The target is an RNA-binding protein from Leptotrichiaceae, possibly a single domain of it.

Target sequence: MSKYLKTVSFWIDELIQDKDKYEIKEETQGKNLNIYVDVQKSCMGKIIGRNGNIITAIRNQINTISKKDKMNVKIIVKDI

Starting nanobody, numbered sequentially along the chain: QVQLQESGGGLVQAGGSLRLSCAASGNPVSNLEIGWYRQAPGKEREFVAGIYRRYFSYADSVKGRFTISRDNAKNTVYLQMNSLKPEDTAVYYCAAGEFTGEYQYWGQGTQVTVSS

All structures and binding effects here are computed predictions, and none is an experimental finding.

The first trial is F99Y, in the binder's CDR3, and the verdict is improved predicted binding. F99 lies against the target's helical residues K6 and S9, with its backbone hydrogen-bonded to K6. Tyrosine keeps the K6 contacts, reaches M1 and hydrogen-bonds to S9, so a polar tip on the ring seems to suit this spot. CDR2 also adjusts: the binder's R54 leaves target K19, and its Y58 gains a backbone hydrogen bond to T28. F99Y becomes the current lead.

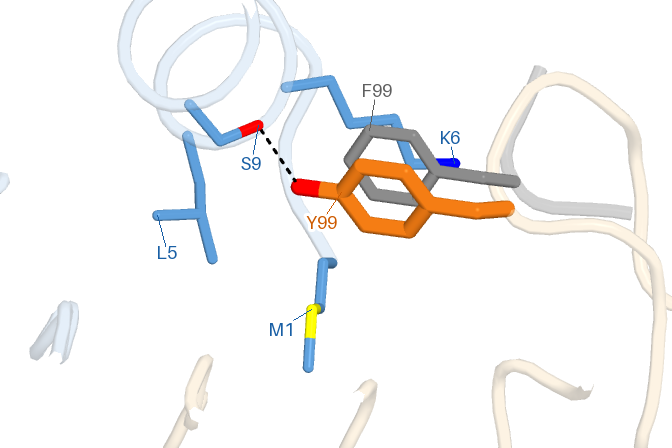
F99Y beside target M1, L5, K6 and S9, with the old side chain gray, the new one orange and target residues blue. Here and below, any dashes link polar atoms that lie close in one sampled model; the description keeps to bonds found in a majority of the models.

Y55F, in CDR2, is strongly unfavorable for predicted binding. The binder's Y55 rests on target M1, S9, Y22 and I24 and hydrogen-bonds to D13 and Y22. Phenylalanine lacks the hydroxyl, and the variant cannot be placed reliably on the target. The polar links may matter in this design, but without a dependable structure that is a guess. The lead stands.

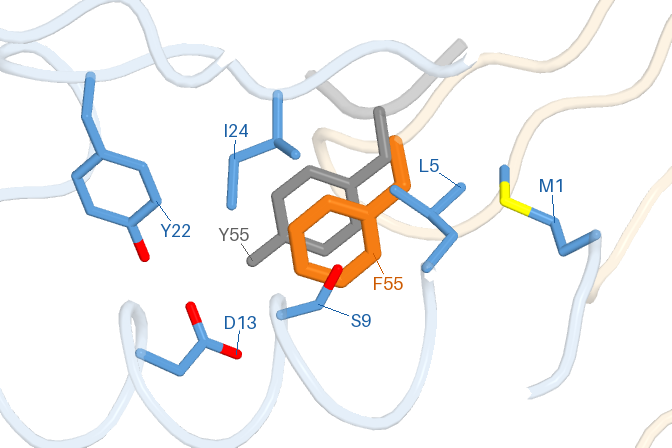
Y55F with target M1, L5, S9, D13, Y22 and I24.

With Y58W, also in CDR2, the binder is predicted to be about on par with the current lead. Y58 lies on target K25 and pairs its backbone with E26 and T28, as neighboring β-strands do. Tryptophan retains only the E26 bond, while the binder's K63 gains a salt bridge to E27. Gains and losses may cancel, and the substitution is not kept.

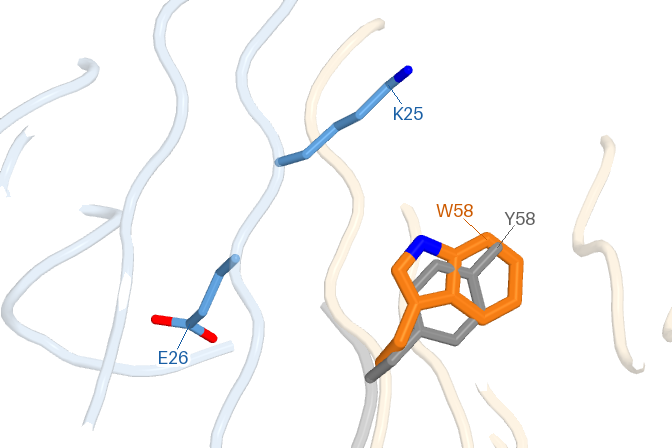
Y58W next to target K25 and E26.

The verdict on Y52F is essentially unchanged predicted binding. Either ring at this CDR2 position sits against target M1, and no other contact changes. The hydroxyl appears to add little beside the nonpolar methionine side chain. The lead keeps Y52.

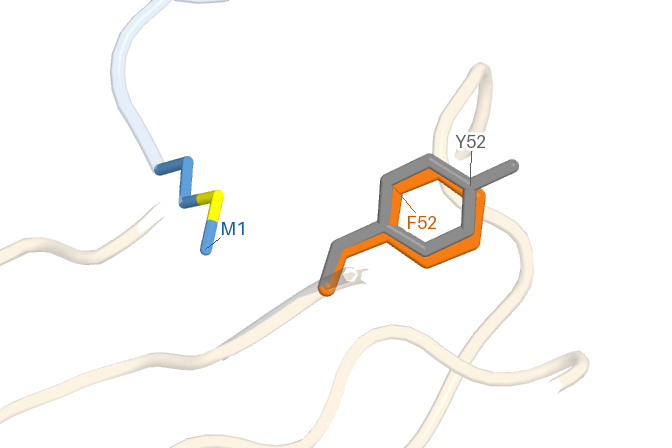
Y52F alongside target M1.

Y55V has an unfavorable effect on predicted binding. Valine still touches target M1, S9 and I24 and adds L5, but it loses the contact with Y22 and the hydrogen bonds to D13 and Y22. The backbone bond from binder Y58 to target E26 also goes. A short, branched side chain probably cannot span this patch between helix and strand, and Y55 stays.

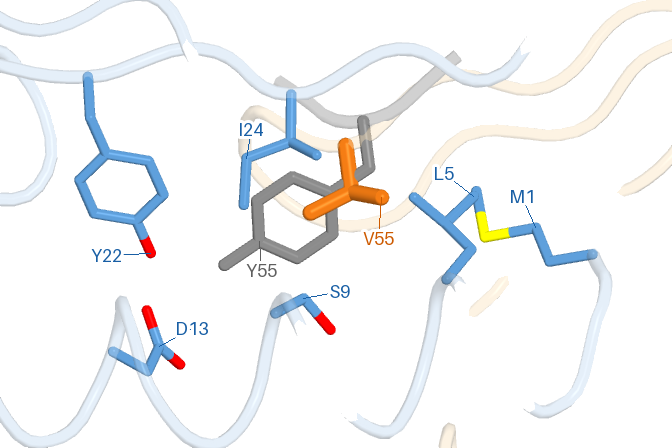
Y55V among target M1, L5, S9, D13, Y22 and I24.

R53K, in CDR2, likely gives a looser binder than the current lead in the prediction. Arginine forms a salt bridge with target D13, which lysine only grazes. Binder Y55 loses its own bond to D13, and R54 shifts toward target K19 and D20. Charge alone seems insufficient here, perhaps because the longer, forked arginine meets the carboxylate more easily. R53 is retained.

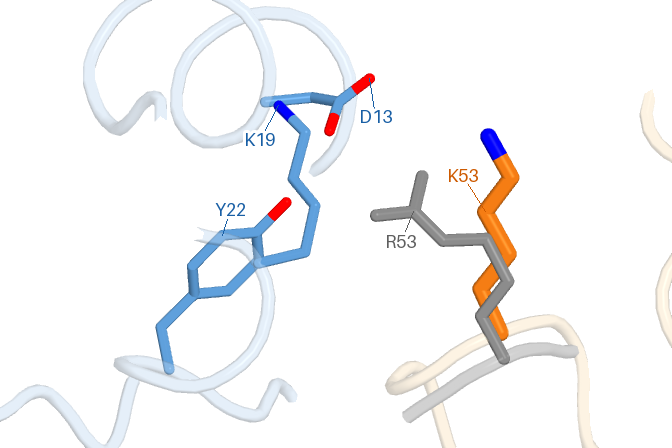
R53K near target D13, K19 and Y22.

For E33Y, in CDR1, the verdict is sharply reduced predicted binding. The glutamate lies against target M1, hydrogen-bonds to its backbone and forms a salt bridge with K6. No trustworthy complex emerges with tyrosine. Replacing an acid with a bulky, neutral ring plausibly removes an anchor at the target's N-terminus, and the variant is dropped.

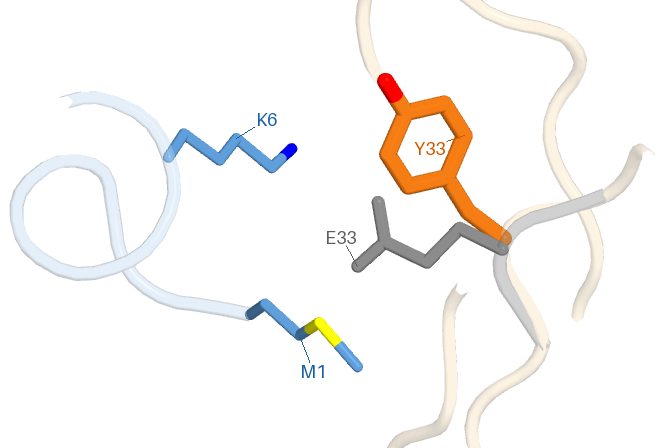
E33Y laid onto the earlier design's pose, with target M1 and K6.

F56Y+A59V, both in CDR2, is favorable for predicted binding. Y56 does what F56 did, resting on target E23 and K25 and pairing its backbone with I24 and E26. Position 59 only brushes T28, before and after. The new contact is a salt bridge from framework K63 to target E27. Valine favors strand conformations and might steady this segment, but neither substitution can be credited separately. Both enter the lead.

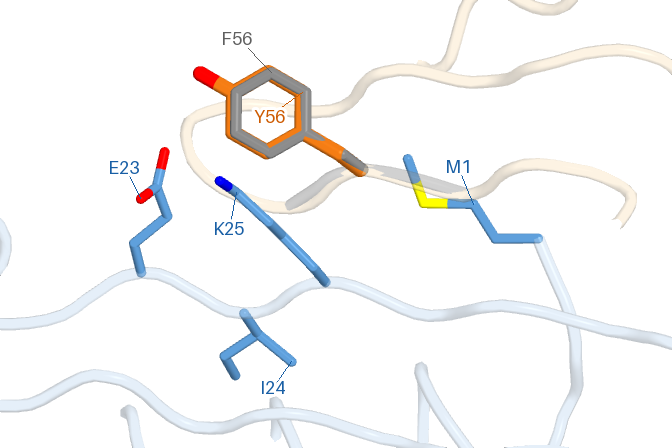
F56Y with target M1, E23, I24 and K25.

V59A+T100G is predicted to bind more loosely than the current lead. Alanine still just brushes target T28, and glycine brings CDR3 position 100 marginally into contact with K6, where threonine had no stable partner. The losses lie elsewhere: the salt bridges from binder E33 to K6 and from K63 to E27, and the Y55 hydrogen bond to D13. Either substitution could add flexibility, and neither is kept.

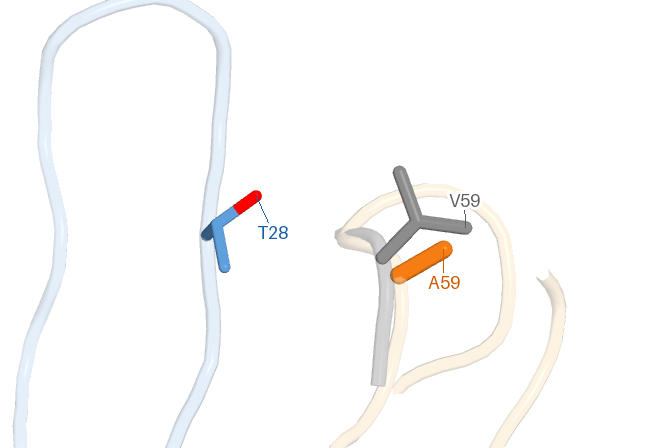
V59A beside target T28.

The verdict on S57R+Y99E is much weaker predicted binding. The binder's S57, in CDR2, fits against target M1 and E26 and hydrogen-bonds to E26, while Y99 engages K6 and S9. Although the new charges look complementary to E26 and K6, the variant has no convincing bound structure. Arginine may crowd the serine's site, or glutamate may be a poor replacement for the ring. The lead is unchanged.

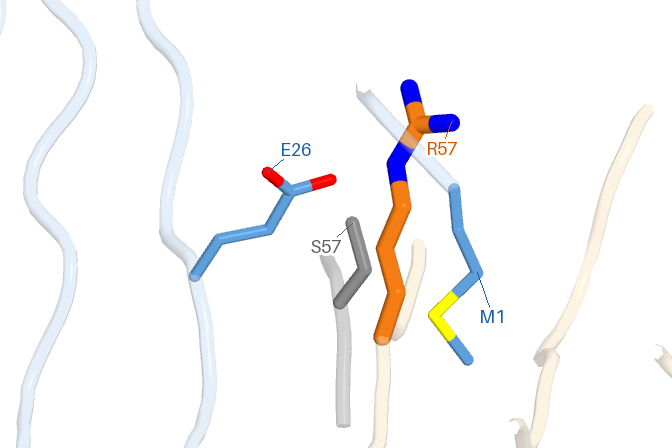
S57R near target M1 and E26.

Y58W, now made on the lead carrying Y56 and V59, is favorable for predicted binding. In that lead, Y58 contributes only backbone bonds to target E26 and T28. Tryptophan keeps them, lies across K25 and E27, and hydrogen-bonds to E27. Its broad ring suits the aliphatic stems of these charged residues. Since the same substitution was neutral earlier, its value seems to depend on its neighbors. W58 joins the lead.

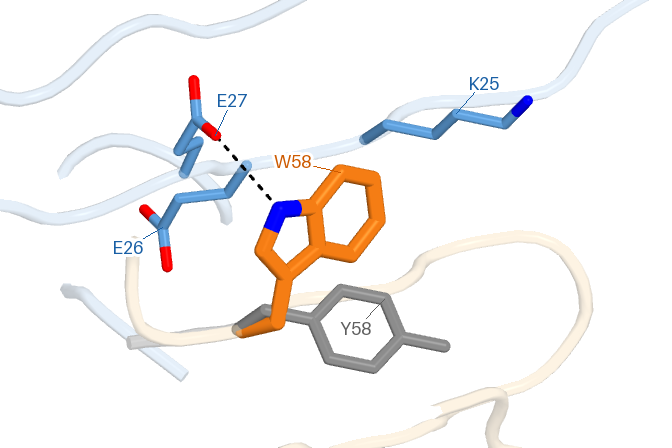
Y58W with target K25, E26 and E27.

Y56E+Y99V yields a binder predicted to be far looser than the current lead. It removes the ring resting on target E23 and K25 along with the one engaging K6 and S9, and the complex can no longer be modelled with confidence. Glutamate near E23 may be repelled, and valine has no side-chain group to hydrogen-bond with S9, but their effects cannot be separated. Both tyrosines stay.

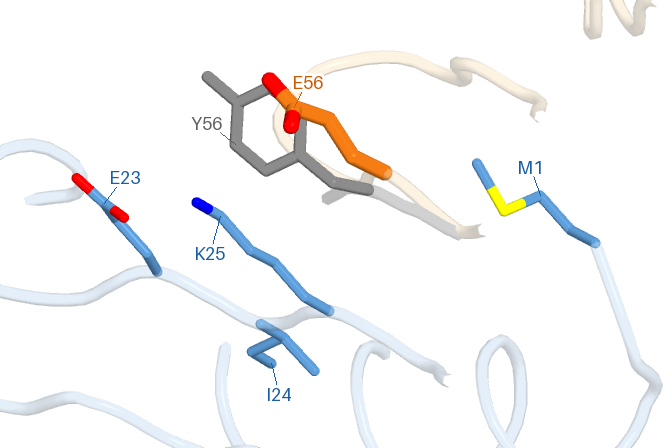
Y56E beside target M1, E23, I24 and K25.

The verdict on Y52L is a large drop in predicted binding. Y52 sits against target M1, and with leucine no reliable arrangement is found. Because phenylalanine was tolerated, the position probably needs a flat aromatic ring, either to meet the methionine or to support CDR2. Y52 remains.

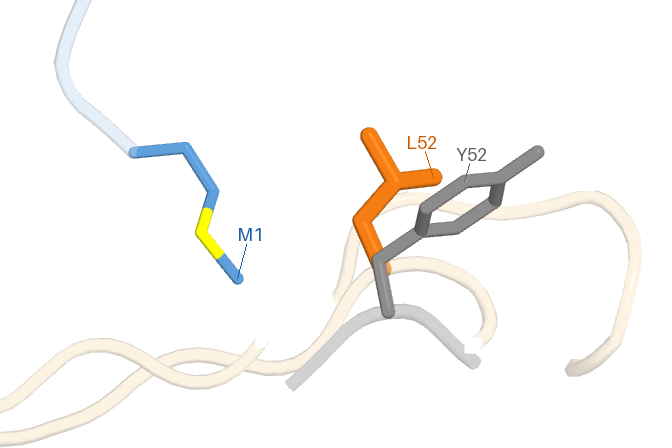
Y52L next to target M1.

I51P, in CDR2, is highly unfavorable for predicted binding. Isoleucine hardly reaches target M1, so direct contacts do not explain why the variant lacks a credible bound structure. Proline removes a backbone NH and restricts the chain, which could distort the strand leading into the binding loop. It is not adopted.

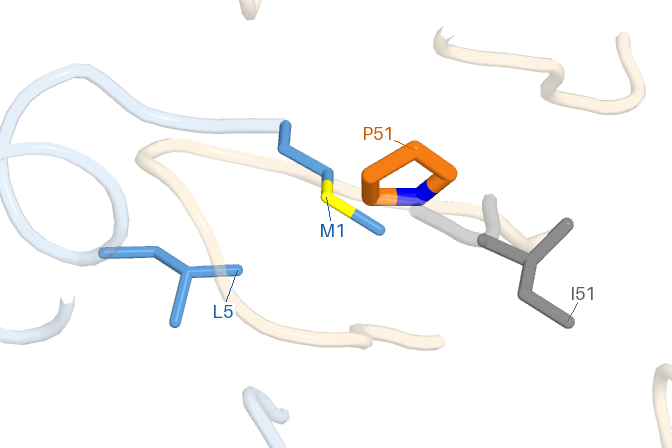
I51P laid onto the earlier design's pose, with target M1 and L5.

With Y55S, the predicted binder is much looser than the current lead. Serine touches target L5 and hydrogen-bonds to S9, but gives up tyrosine's contacts with M1, Y22 and I24 and its bond to D13. Binder W58 also loses its hold on E27 and its backbone bond to E26. As with valine, a small side chain seems to leave the patch underfilled, and the lead stands.

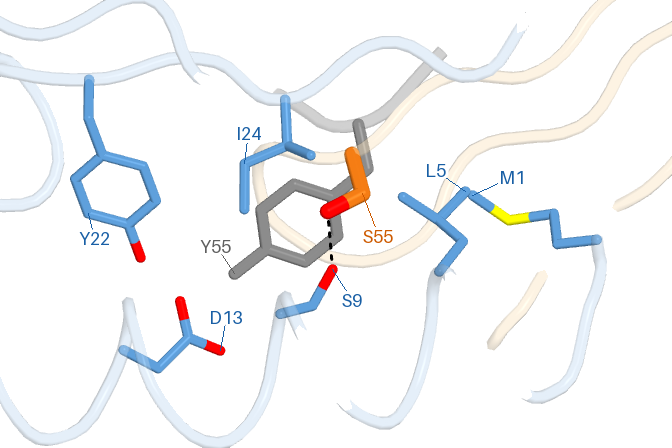
Y55S among target M1, L5, S9, D13, Y22 and I24.

For Y55F, made this time on the lead with Y56, W58 and V59, the verdict is improved predicted binding. Phenylalanine gives up the hydrogen bond to target D13 but keeps M1, S9, Y22 and I24 and adds L5. Binder R53 gains contact with K19, while Y56 leaves E23 and W58 loses its hydrogen bond to E27. Here, filling the largely nonpolar patch appears to matter more than the hydroxyl. The contacts do not explain why the same substitution fared so badly before, though the altered neighbors may seat CDR2 more securely. F55 is carried forward.

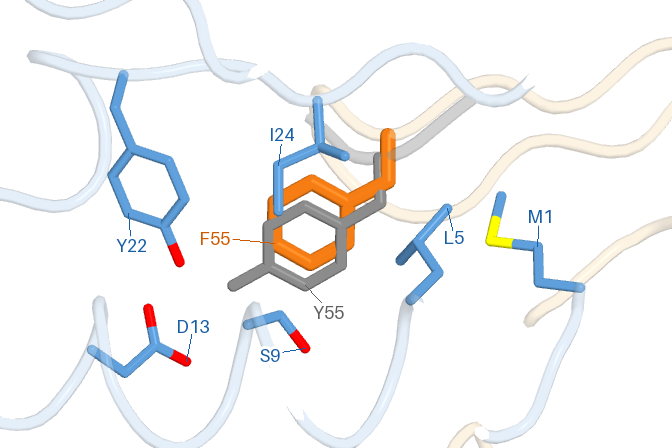
Y55F with target M1, L5, S9, D13, Y22 and I24.

The best design overall is therefore Y55F+F56Y+Y58W+A59V+F99Y, which has a confidently modelled interface and is predicted to bind far better than the starting nanobody.

Final sequence: QVQLQESGGGLVQAGGSLRLSCAASGNPVSNLEIGWYRQAPGKEREFVAGIYRRFYSWVDSVKGRFTISRDNAKNTVYLQMNSLKPEDTAVYYCAAGEYTGEYQYWGQGTQVTVSS

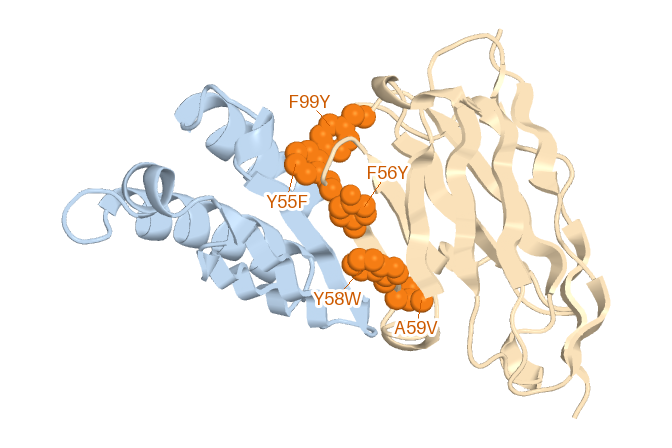
The final complex, with the target pale blue, the binder pale orange and side chains that differ from the start as orange spheres.

The predictions favor a binder that runs along the target's strand from I24 to T28, pairing with it through the backbone of binder residues 54, 56, 58 and 60. They favor an aromatic ring at binder position 55 to cover target M1, L5, S9, Y22 and I24, and another at 52 against M1. Tyrosine suits position 99, where it can hydrogen-bond to target S9. Along the strand, the preferred combination is Y56 and W58 over target K25, a small S57 bonding to E26, and V59.

Around this core, the models favor an acid at binder position 33 for target M1 and K6, and arginine at 53 for D13, with R54 and K63 pairing with target E23 and E27. They disfavor small side chains at 55, leucine at 52, lysine at 53, tyrosine at 33 and proline at 51, as well as the combinations S57R+Y99E, Y56E+Y99V and V59A+T100G. The predicted gains from F55 and W58 appear only after other CDR2 changes, so both are best judged together with their neighbors.